The target is an XRE family transcriptional regulator from Trueperaceae.

Target sequence: MTTATVVSAWEAFQAATGGIKRPETEADYETLRELLNDLTNRYNCNVEPYGSLFDLIATYMHDWELAHEPELKNLVATPQEMLAILMREHGVTQYQLDKEGVVNQGTLSRILKGERGISKALAKKLAERFGVKVELFI

Starting antibody Fv: VH: QVQLVQSGSELKKPGASVKVSCKASEYTFTDFGMNWVKQAPGQGFEWMGWIRTSTGKPTYAQGFTGRFVFSLDTSVSTAYLQISSLKAEDTATYYCANQRFSRILYWGQGTTVTVSS VL: DVVMTQTPPSLPVNPGEPASISCRSSQSLSRNPEFTFLHWYLQKPGQSPQLLIYKALYRFSGVPDRFSGSGSGTDFTLKISWVEAEDVGVYFCSQTLQYPLTFGGGTKLEIK

Structure prediction before any mutation:
Amino acid sequence: MTTATVVSAWEAFQAATGGIKRPETEADYETLRELLNDLTNRYNCNVEPYGSLFDLIATYMHDWELAHEPELKNLVATPQEMLAILMREHGVTQYQLDKEGVVNQGTLSRILKGERGISKALAKKLAERFGVKVELFI
Amino acid sequence: QVQLVQSGSELKKPGASVKVSCKASEYTFTDFGMNWVKQAPGQGFEWMGWIRTSTGKPTYAQGFTGRFVFSLDTSVSTAYLQISSLKAEDTATYYCANQRFSRILYWGQGTTVTVSS
Amino acid sequence: DVVMTQTPPSLPVNPGEPASISCRSSQSLSRNPEFTFLHWYLQKPGQSPQLLIYKALYRFSGVPDRFSGSGSGTDFTLKISWVEAEDVGVYFCSQTLQYPLTFGGGTKLEIK
């Protein structure tokens, strides 16, 4: 993959879409909302390449919502519940996270049972491993 | 507290028309879209569509594209649902509900329209 | 359209007991649990519906902390850690992934 190849594809993407970018206005947000609606009606967003496009759009929408509706900040799920959800969604077992060197299985078992907290260091590793924001685990 | 106050319940004959009002207070009316939701007796909620209050552009759900009209009077922060050529199947409670980011936040108290056959 | 299936349709409970209500969607409402297109409402007798939980995992302002939400993908749960008399009413989920917005069939919670 070369820089020239990437720039050419990026230019084609910009020309075709006007750019999928973080909203700067409510109208930008509404454009993403309509795109997400259309995407999910036409494609299976549980599989690639549509899943990553869904994730990009949904992330931009969510970030805008958090910045523009203060009542959205009252998360009720615990960090360990978030971890359990992510493991299930990604099909990742405790054994697999141990094998990957993210967290040993004994520590992970205690975390998932609520017997042990998630350290800041582990939260960063988990966020990187699952491609999510570290705030989900703190 | 945000309030959505709807007009009173109505008894109508088949073929008549009804116009339900929904007056918003305690927030900037044009900052939130307005949904209309139908609940027939003994049934769940059915989304009829919404109107963008900043532009007046309606979006209707399939099945609500004919006899149903959403409108606004922004000068009095009021949304309207008009149903023409009323049928017995239109007997229901109709709710207005504001939204932001496609999420319904607050609901009106409901307006029951009864169409006697 | 996203079909929402809610169980149970009726839920009699004693005061002080926990309650759990399930909502299942015909397609995934999230790939990332932080950003889930599923919300929970309560309609108390004679009142307007009120928002309880949004995005599956967030409590709306003013909602008691005994209410919580969990789940991801296609399976979601509303939990009440202890039921009070004021919690009586019809609970329902809704999805906002796509239009038309769709709702679960409701769960009538009542005191035994």

All structures and binding effects here are computed, not measured.

## Round 1

The changes are R to S at position H:100, F to L at H:101 and L to T at L:97. (H: and L: mark the heavy and light chains, numbered sequentially; target residues have no prefix.) H:R100 forms a salt bridge with E26, H:F101 nestles among Y29, W64 and H68, and L:L97 touches T40 and F54.

With these changes, predicted affinity falls sharply, so the starting design remains the template, the best so far. No reliable pose emerges to show which change is responsible.

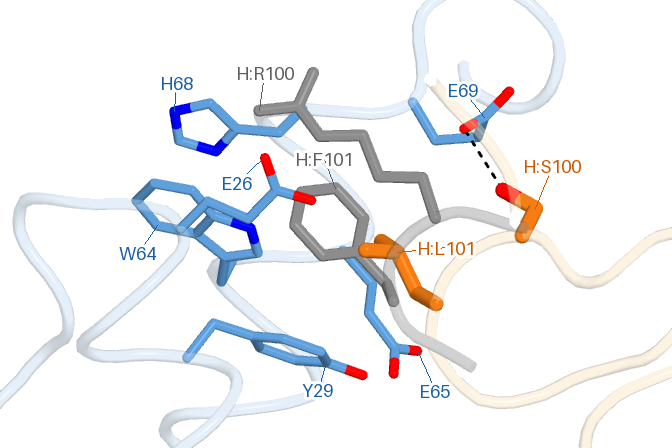
F to L at H:101 and R to S at H:100, with old side chains gray, new ones orange, and target residues including E26, Y29 and W64 blue. The close-ups each come from a single predicted structure, whose polar contacts are dashed; the text follows the consensus of the predictions, so the two can differ.

## Round 2

This round tries R to H at position H:103, R to N at L:31, F to G at L:35 and R to Y at L:59. H:R103 pairs with E69, and L:R31 with E48 and D55. L:F35 covers A58, T59 and H62, while L:R59 contacts N74 and V76.

Computed binding comes out weaker than for the template, which stays. L:N31 hydrogen-bonds to D55, but those salt bridges vanish, and L:G35 hardly reaches the target. Lost charge pairing and packing probably both contribute.

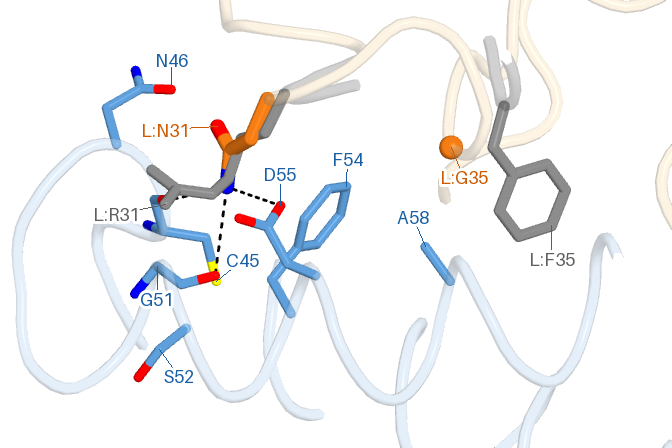
R to N at L:31 and F to G at L:35, near F54, D55 and A58.

## Round 3

Next come S to K at position L:30, N to W at L:32 and F to Y at L:37. L:S30 and L:N32 graze E89 and V132, respectively; L:F37 rests against L36.

The set is expected to weaken binding greatly and is dropped. Without a dependable pose, one can only guess that the added hydroxyl or bulky tryptophan fits poorly.

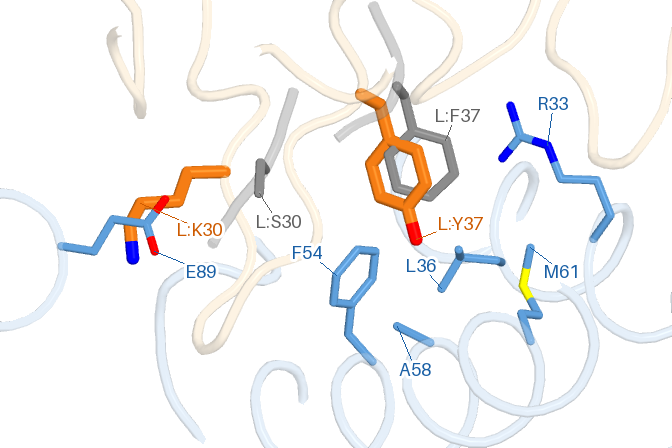
F to Y at L:37 and S to K at L:30, with L36, F54 and E89.

## Round 4

The changes are F to D at position H:101, R to L at L:31, F to Q at L:37 and R to K at L:59. The original residues' partners include W64, D55, L36 and N74, respectively.

Basically, this pushes predicted binding far downward, and the template stays. No convincing pose results, plausibly because two packing rings turn polar and a paired charge disappears.

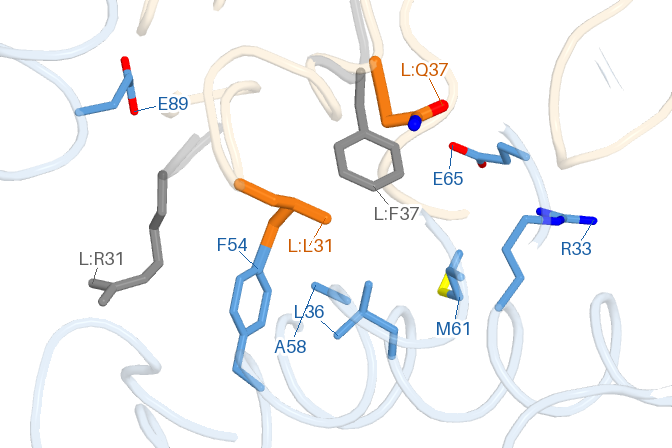
R to L at L:31 and F to Q at L:37, with R33, L36 and F54.

## Round 5

Here we have L to D at position L:57 and Y to S at L:99. L:L57 touches A77 and M82, and L:Y99 hydrogen-bonds to N37 through its backbone.

Following these changes, the binder is predicted to hold about as tightly as the template, which is retained. In a shifted pose, L:D57 loses contact and the L:S99 backbone bonds to N41. Neither original side chain seems essential.

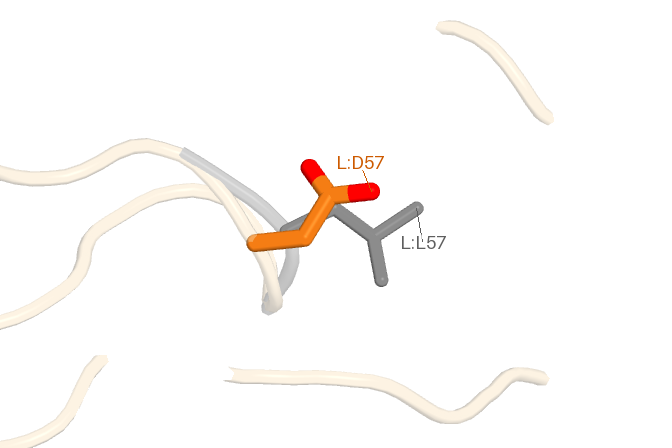
L to D at L:57, with the old binder overlaid on the new pose.

## Round 6

This round pairs F to Y at position H:32 with Y to H at L:54. H:F32 has no lasting contact; the framework residue L:Y54 hydrogen-bonds to the backbone of E71, L72 and K73.

With this pair, modelled affinity increases, and the design becomes the template. L:H54 holds only E71, and H:Y32 remains free. Elsewhere, L:S30 gains a hydrogen bond to E89, but the contacts do not clearly explain the improvement.

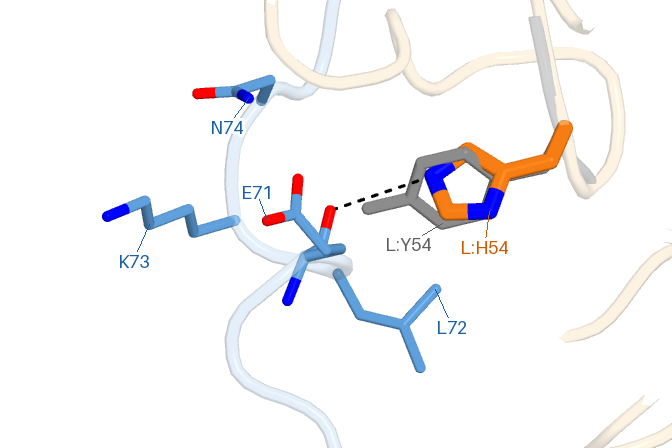
Y to H at L:54, beside E71, L72 and K73.

## Round 7

The changes are D to S at position H:31 and Q to S at L:98. H:D31 lacks a stable partner, while L:Q98 hydrogen-bonds to T40 and touches N41.

Predicted binding comes out about equal, so the template stands. L:S98 only brushes the target, suggesting that the T40 bond is dispensable or offset elsewhere.

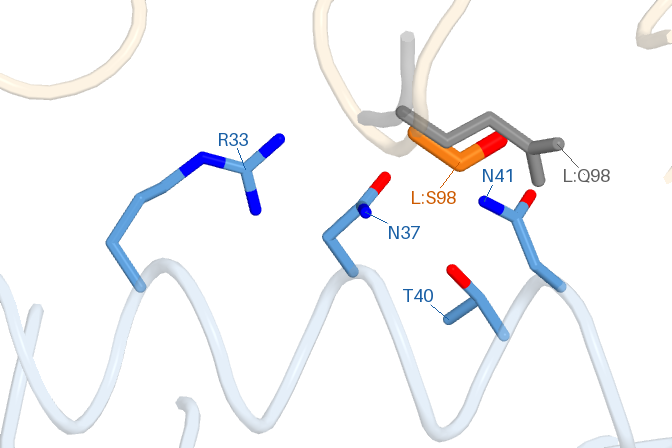
Q to S at L:98, near N37, T40 and N41.

## Round 8

Next are R to K at position L:31, F to E at L:35, F to L at L:37 and Y to L at L:99. The old residues contact D55, H62, L36 and N37, respectively, and L:R31 also bonds to the backbone of C45 and G51.

The combination is expected to weaken binding severely and is discarded. L:K31 keeps the D55 salt bridge but loses those backbone bonds, so charge alone may not replace arginine. L:E35 sits near E65, probably repelling it, and L:L37 scarcely reaches L36.

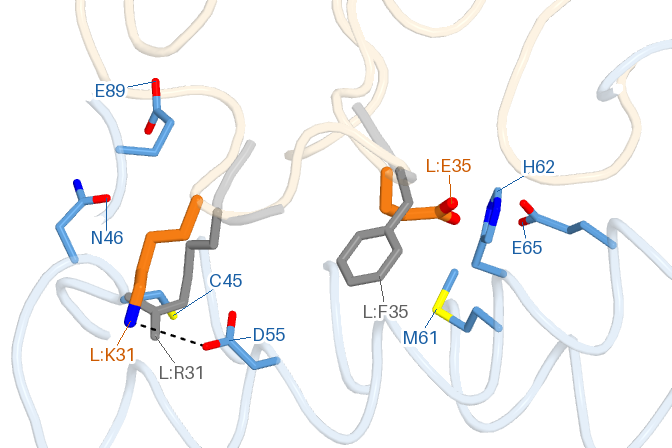
R to K at L:31 and F to E at L:35, with D55, H62 and E65.

## Round 9

This round combines R to S at position H:100 with E to V at L:34. H:R100 pairs with E26, and L:E34 lies against H62, K133 and L136.

In short, the pair drives computed binding steeply down, and the template stays. The pose shifts, H:S100 bonds to E69, and L:V34 retains only H62. Losing the E26 salt bridge is a likely cause, consistent with round 1, though never isolated.

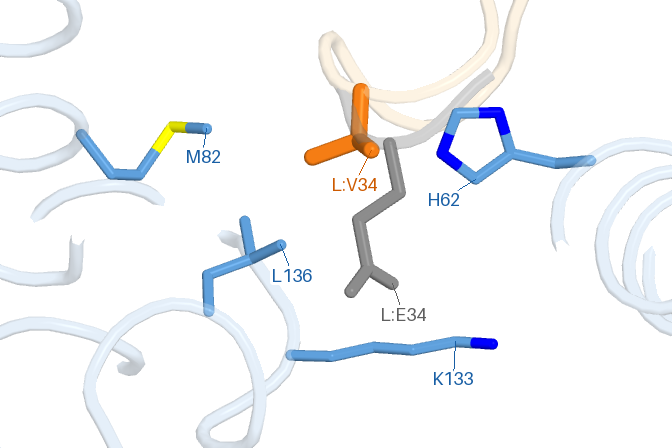
E to V at L:34, with H62, K133 and L136.

## Round 10

The changes are S to N at position L:28, R to Y at L:31, N to K at L:32 and S to T at L:61. L:S28 and L:N32 skim the target, L:R31 grips D55 and nearby backbone, and L:S61 bonds to E71.

Afterward, the binder is predicted to hold less tightly, so the template is kept. L:N28 gains a hydrogen bond to N46, but L:Y31 merely leans on F54. Arginine's polar contacts again appear hard to replace.

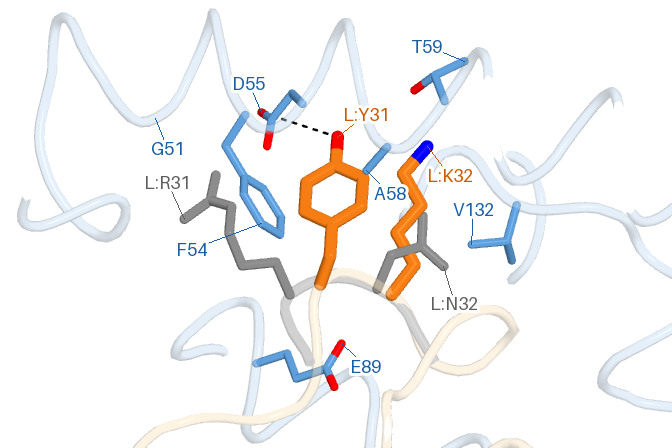
R to Y at L:31 and N to K at L:32, with F54, D55 and E89.

## Round 11

Here we have F to W at position L:35, L to A at L:57 and Y to V at L:99. L:F35 touches A58 and H62, L:L57 touches L75 and I85, and L:Y99 contacts N37.

Given these changes, affinity is expected to stay about level, and the template is unchanged. L:W35 covers much the same patch. L:A57 and L:V99 make backbone hydrogen bonds, which may explain why smaller side chains suffice.

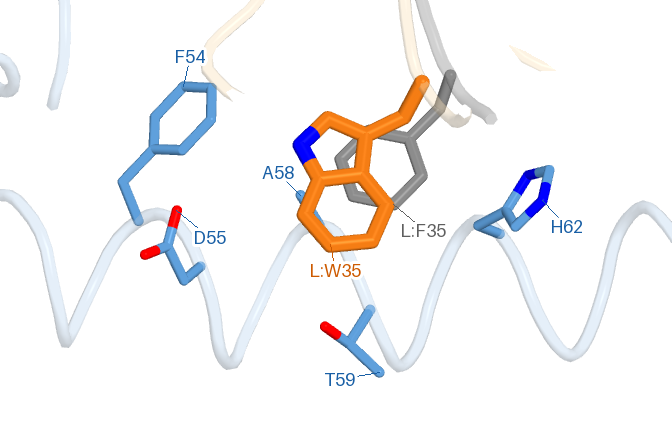
F to W at L:35, beside A58, T59 and H62.

## Round 12

This round tries D to S at position H:31, E to S at L:34, F to I at L:35 and Y to K at L:58. H:D31 is free, L:E34 and L:F35 both touch H62, and L:Y58 meets L72, N74 and L75.

Modelled binding comes out stronger, making this the template. In a shifted pose, L:I35 spans A58, T59 and H62, L:S34 grazes H62, and L:K58 has no steady partner. Removing two acids and adding a lysine may suit this acidic surface, though no single change can be credited.

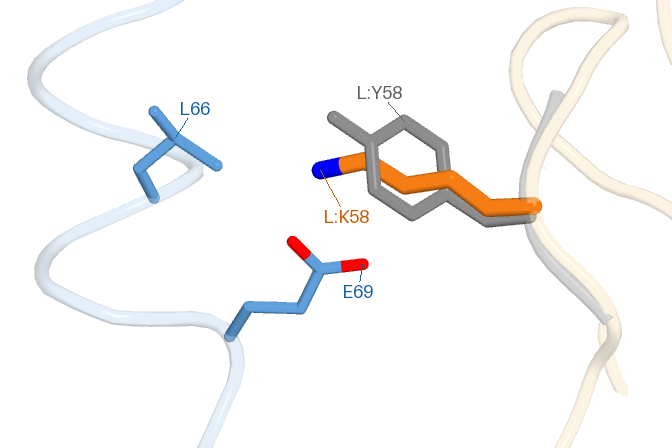
Y to K at L:58, near L66 and E69, with the old binder overlaid on the new pose.

## Round 13

Next come T to P at position H:28, R to I at H:103 and T to I at L:36. Neither threonine has a stable contact; H:R103 pairs with E69.

These changes are expected to improve binding, and they enter the template. That salt bridge goes, but the pose shifts: H:P28 meets A77, H:V2 meets L75, H:R100 meets L72, and H:Y32 bonds to the E71 backbone. This broader heavy-chain contact probably outweighs the loss.

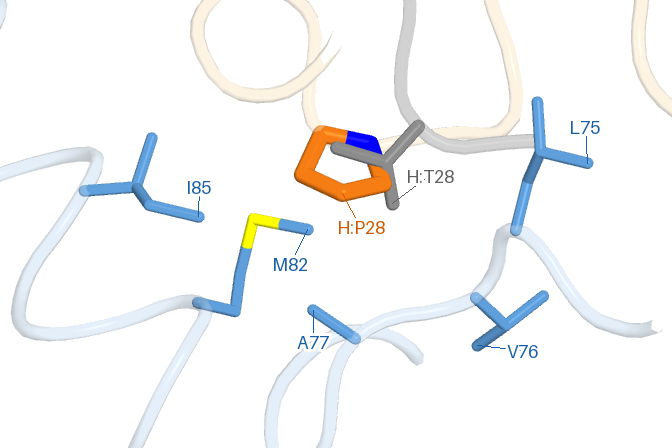
T to P at H:28, near L75, V76 and A77.

## Round 14

The changes are R to P at position H:52, I to V at L:35 and F to Y at L:60. H:R52 pairs with E30, L:I35 covers A58, T59 and H62, and L:F60 brushes L72.

Overall, the set pushes predicted binding downward and is dropped. L:Y60 bonds to the L72 backbone, but H:P52 loses E30 and L:V35 loses T59. Lost packing or a proline-distorted loop may matter more than the salt bridge, which also disappears in round 11 without evident cost.

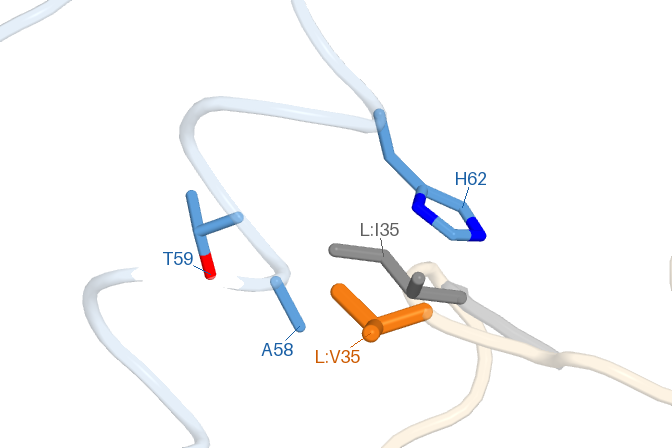
I to V at L:35, beside A58, T59 and H62.

## Round 15

This round tries T to F at position H:30, S to K at L:28, T to R at L:96 and Y to G at L:99. H:T30 is free and L:S28 grazes N46. The backbone of L:T96 bonds to R33, and that of L:Y99 to N37 and N41.

Following these changes, the binder is predicted to hold far less tightly, and the template stays. The pose shifts, L:R96 lies near R33, and L:G99 keeps only the N37 bond. Charge repulsion and a floppier loop are plausible causes.

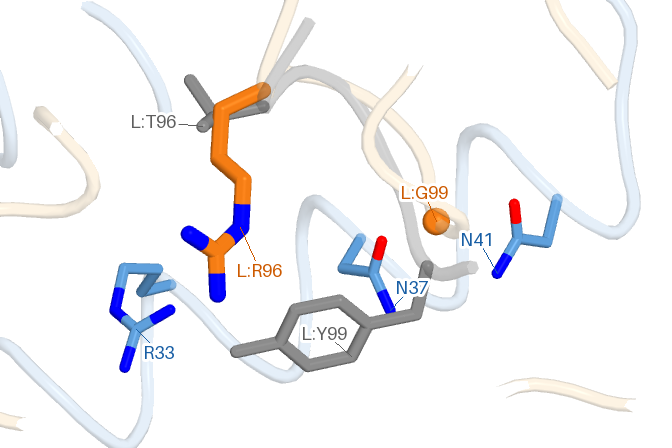
Y to G at L:99 and T to R at L:96, with R33, N37 and N41.

## What the predictions favor

The best design is that of round 13, which carries the changes from rounds 6 and 12 and is predicted to bind far better than the start.

Final sequences: VH: QVQLVQSGSELKKPGASVKVSCKASEYPFTSYGMNWVKQAPGQGFEWMGWIRTSTGKPTYAQGFTGRFVFSLDTSVSTAYLQISSLKAEDTATYYCANQRFSIILYWGQGTTVTVSS VL: DVVMTQTPPSLPVNPGEPASISCRSSQSLSRNPSIIFLHWYLQKPGQSPQLLIHKALKRFSGVPDRFSGSGSGTDFTLKISWVEAEDVGVYFCSQTLQYPLTFGGGTKLEIK

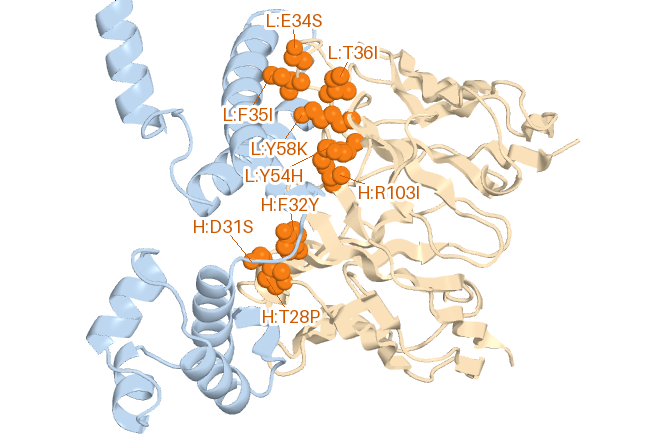
The final complex, with the target pale blue, the binder pale orange and side chains that differ from the start as orange spheres.

The predictions favor positive side chains facing the target's acids, especially arginine at L:31 (E48, D55) and H:100 (E26, E71). In the final model, H:R52, L:K55 and L:K58 also pair with E30, E65 and E69, respectively.

For packing, they favor phenylalanine at H:101 and L:37, a sizeable hydrophobic residue such as isoleucine at L:35, and heavy-chain contact along L72, L75 and A77. Positions L:96, L:97 and L:99 supply backbone bonds to the helix bearing R33, N37 and N41, while L:57 and L:98 tolerate smaller side chains.

They disfavor an acid at L:35 near E65, a positive charge at L:96 near R33, and glycine at L:35 or L:99. Because every round combines changes, each of these preferences remains an inference.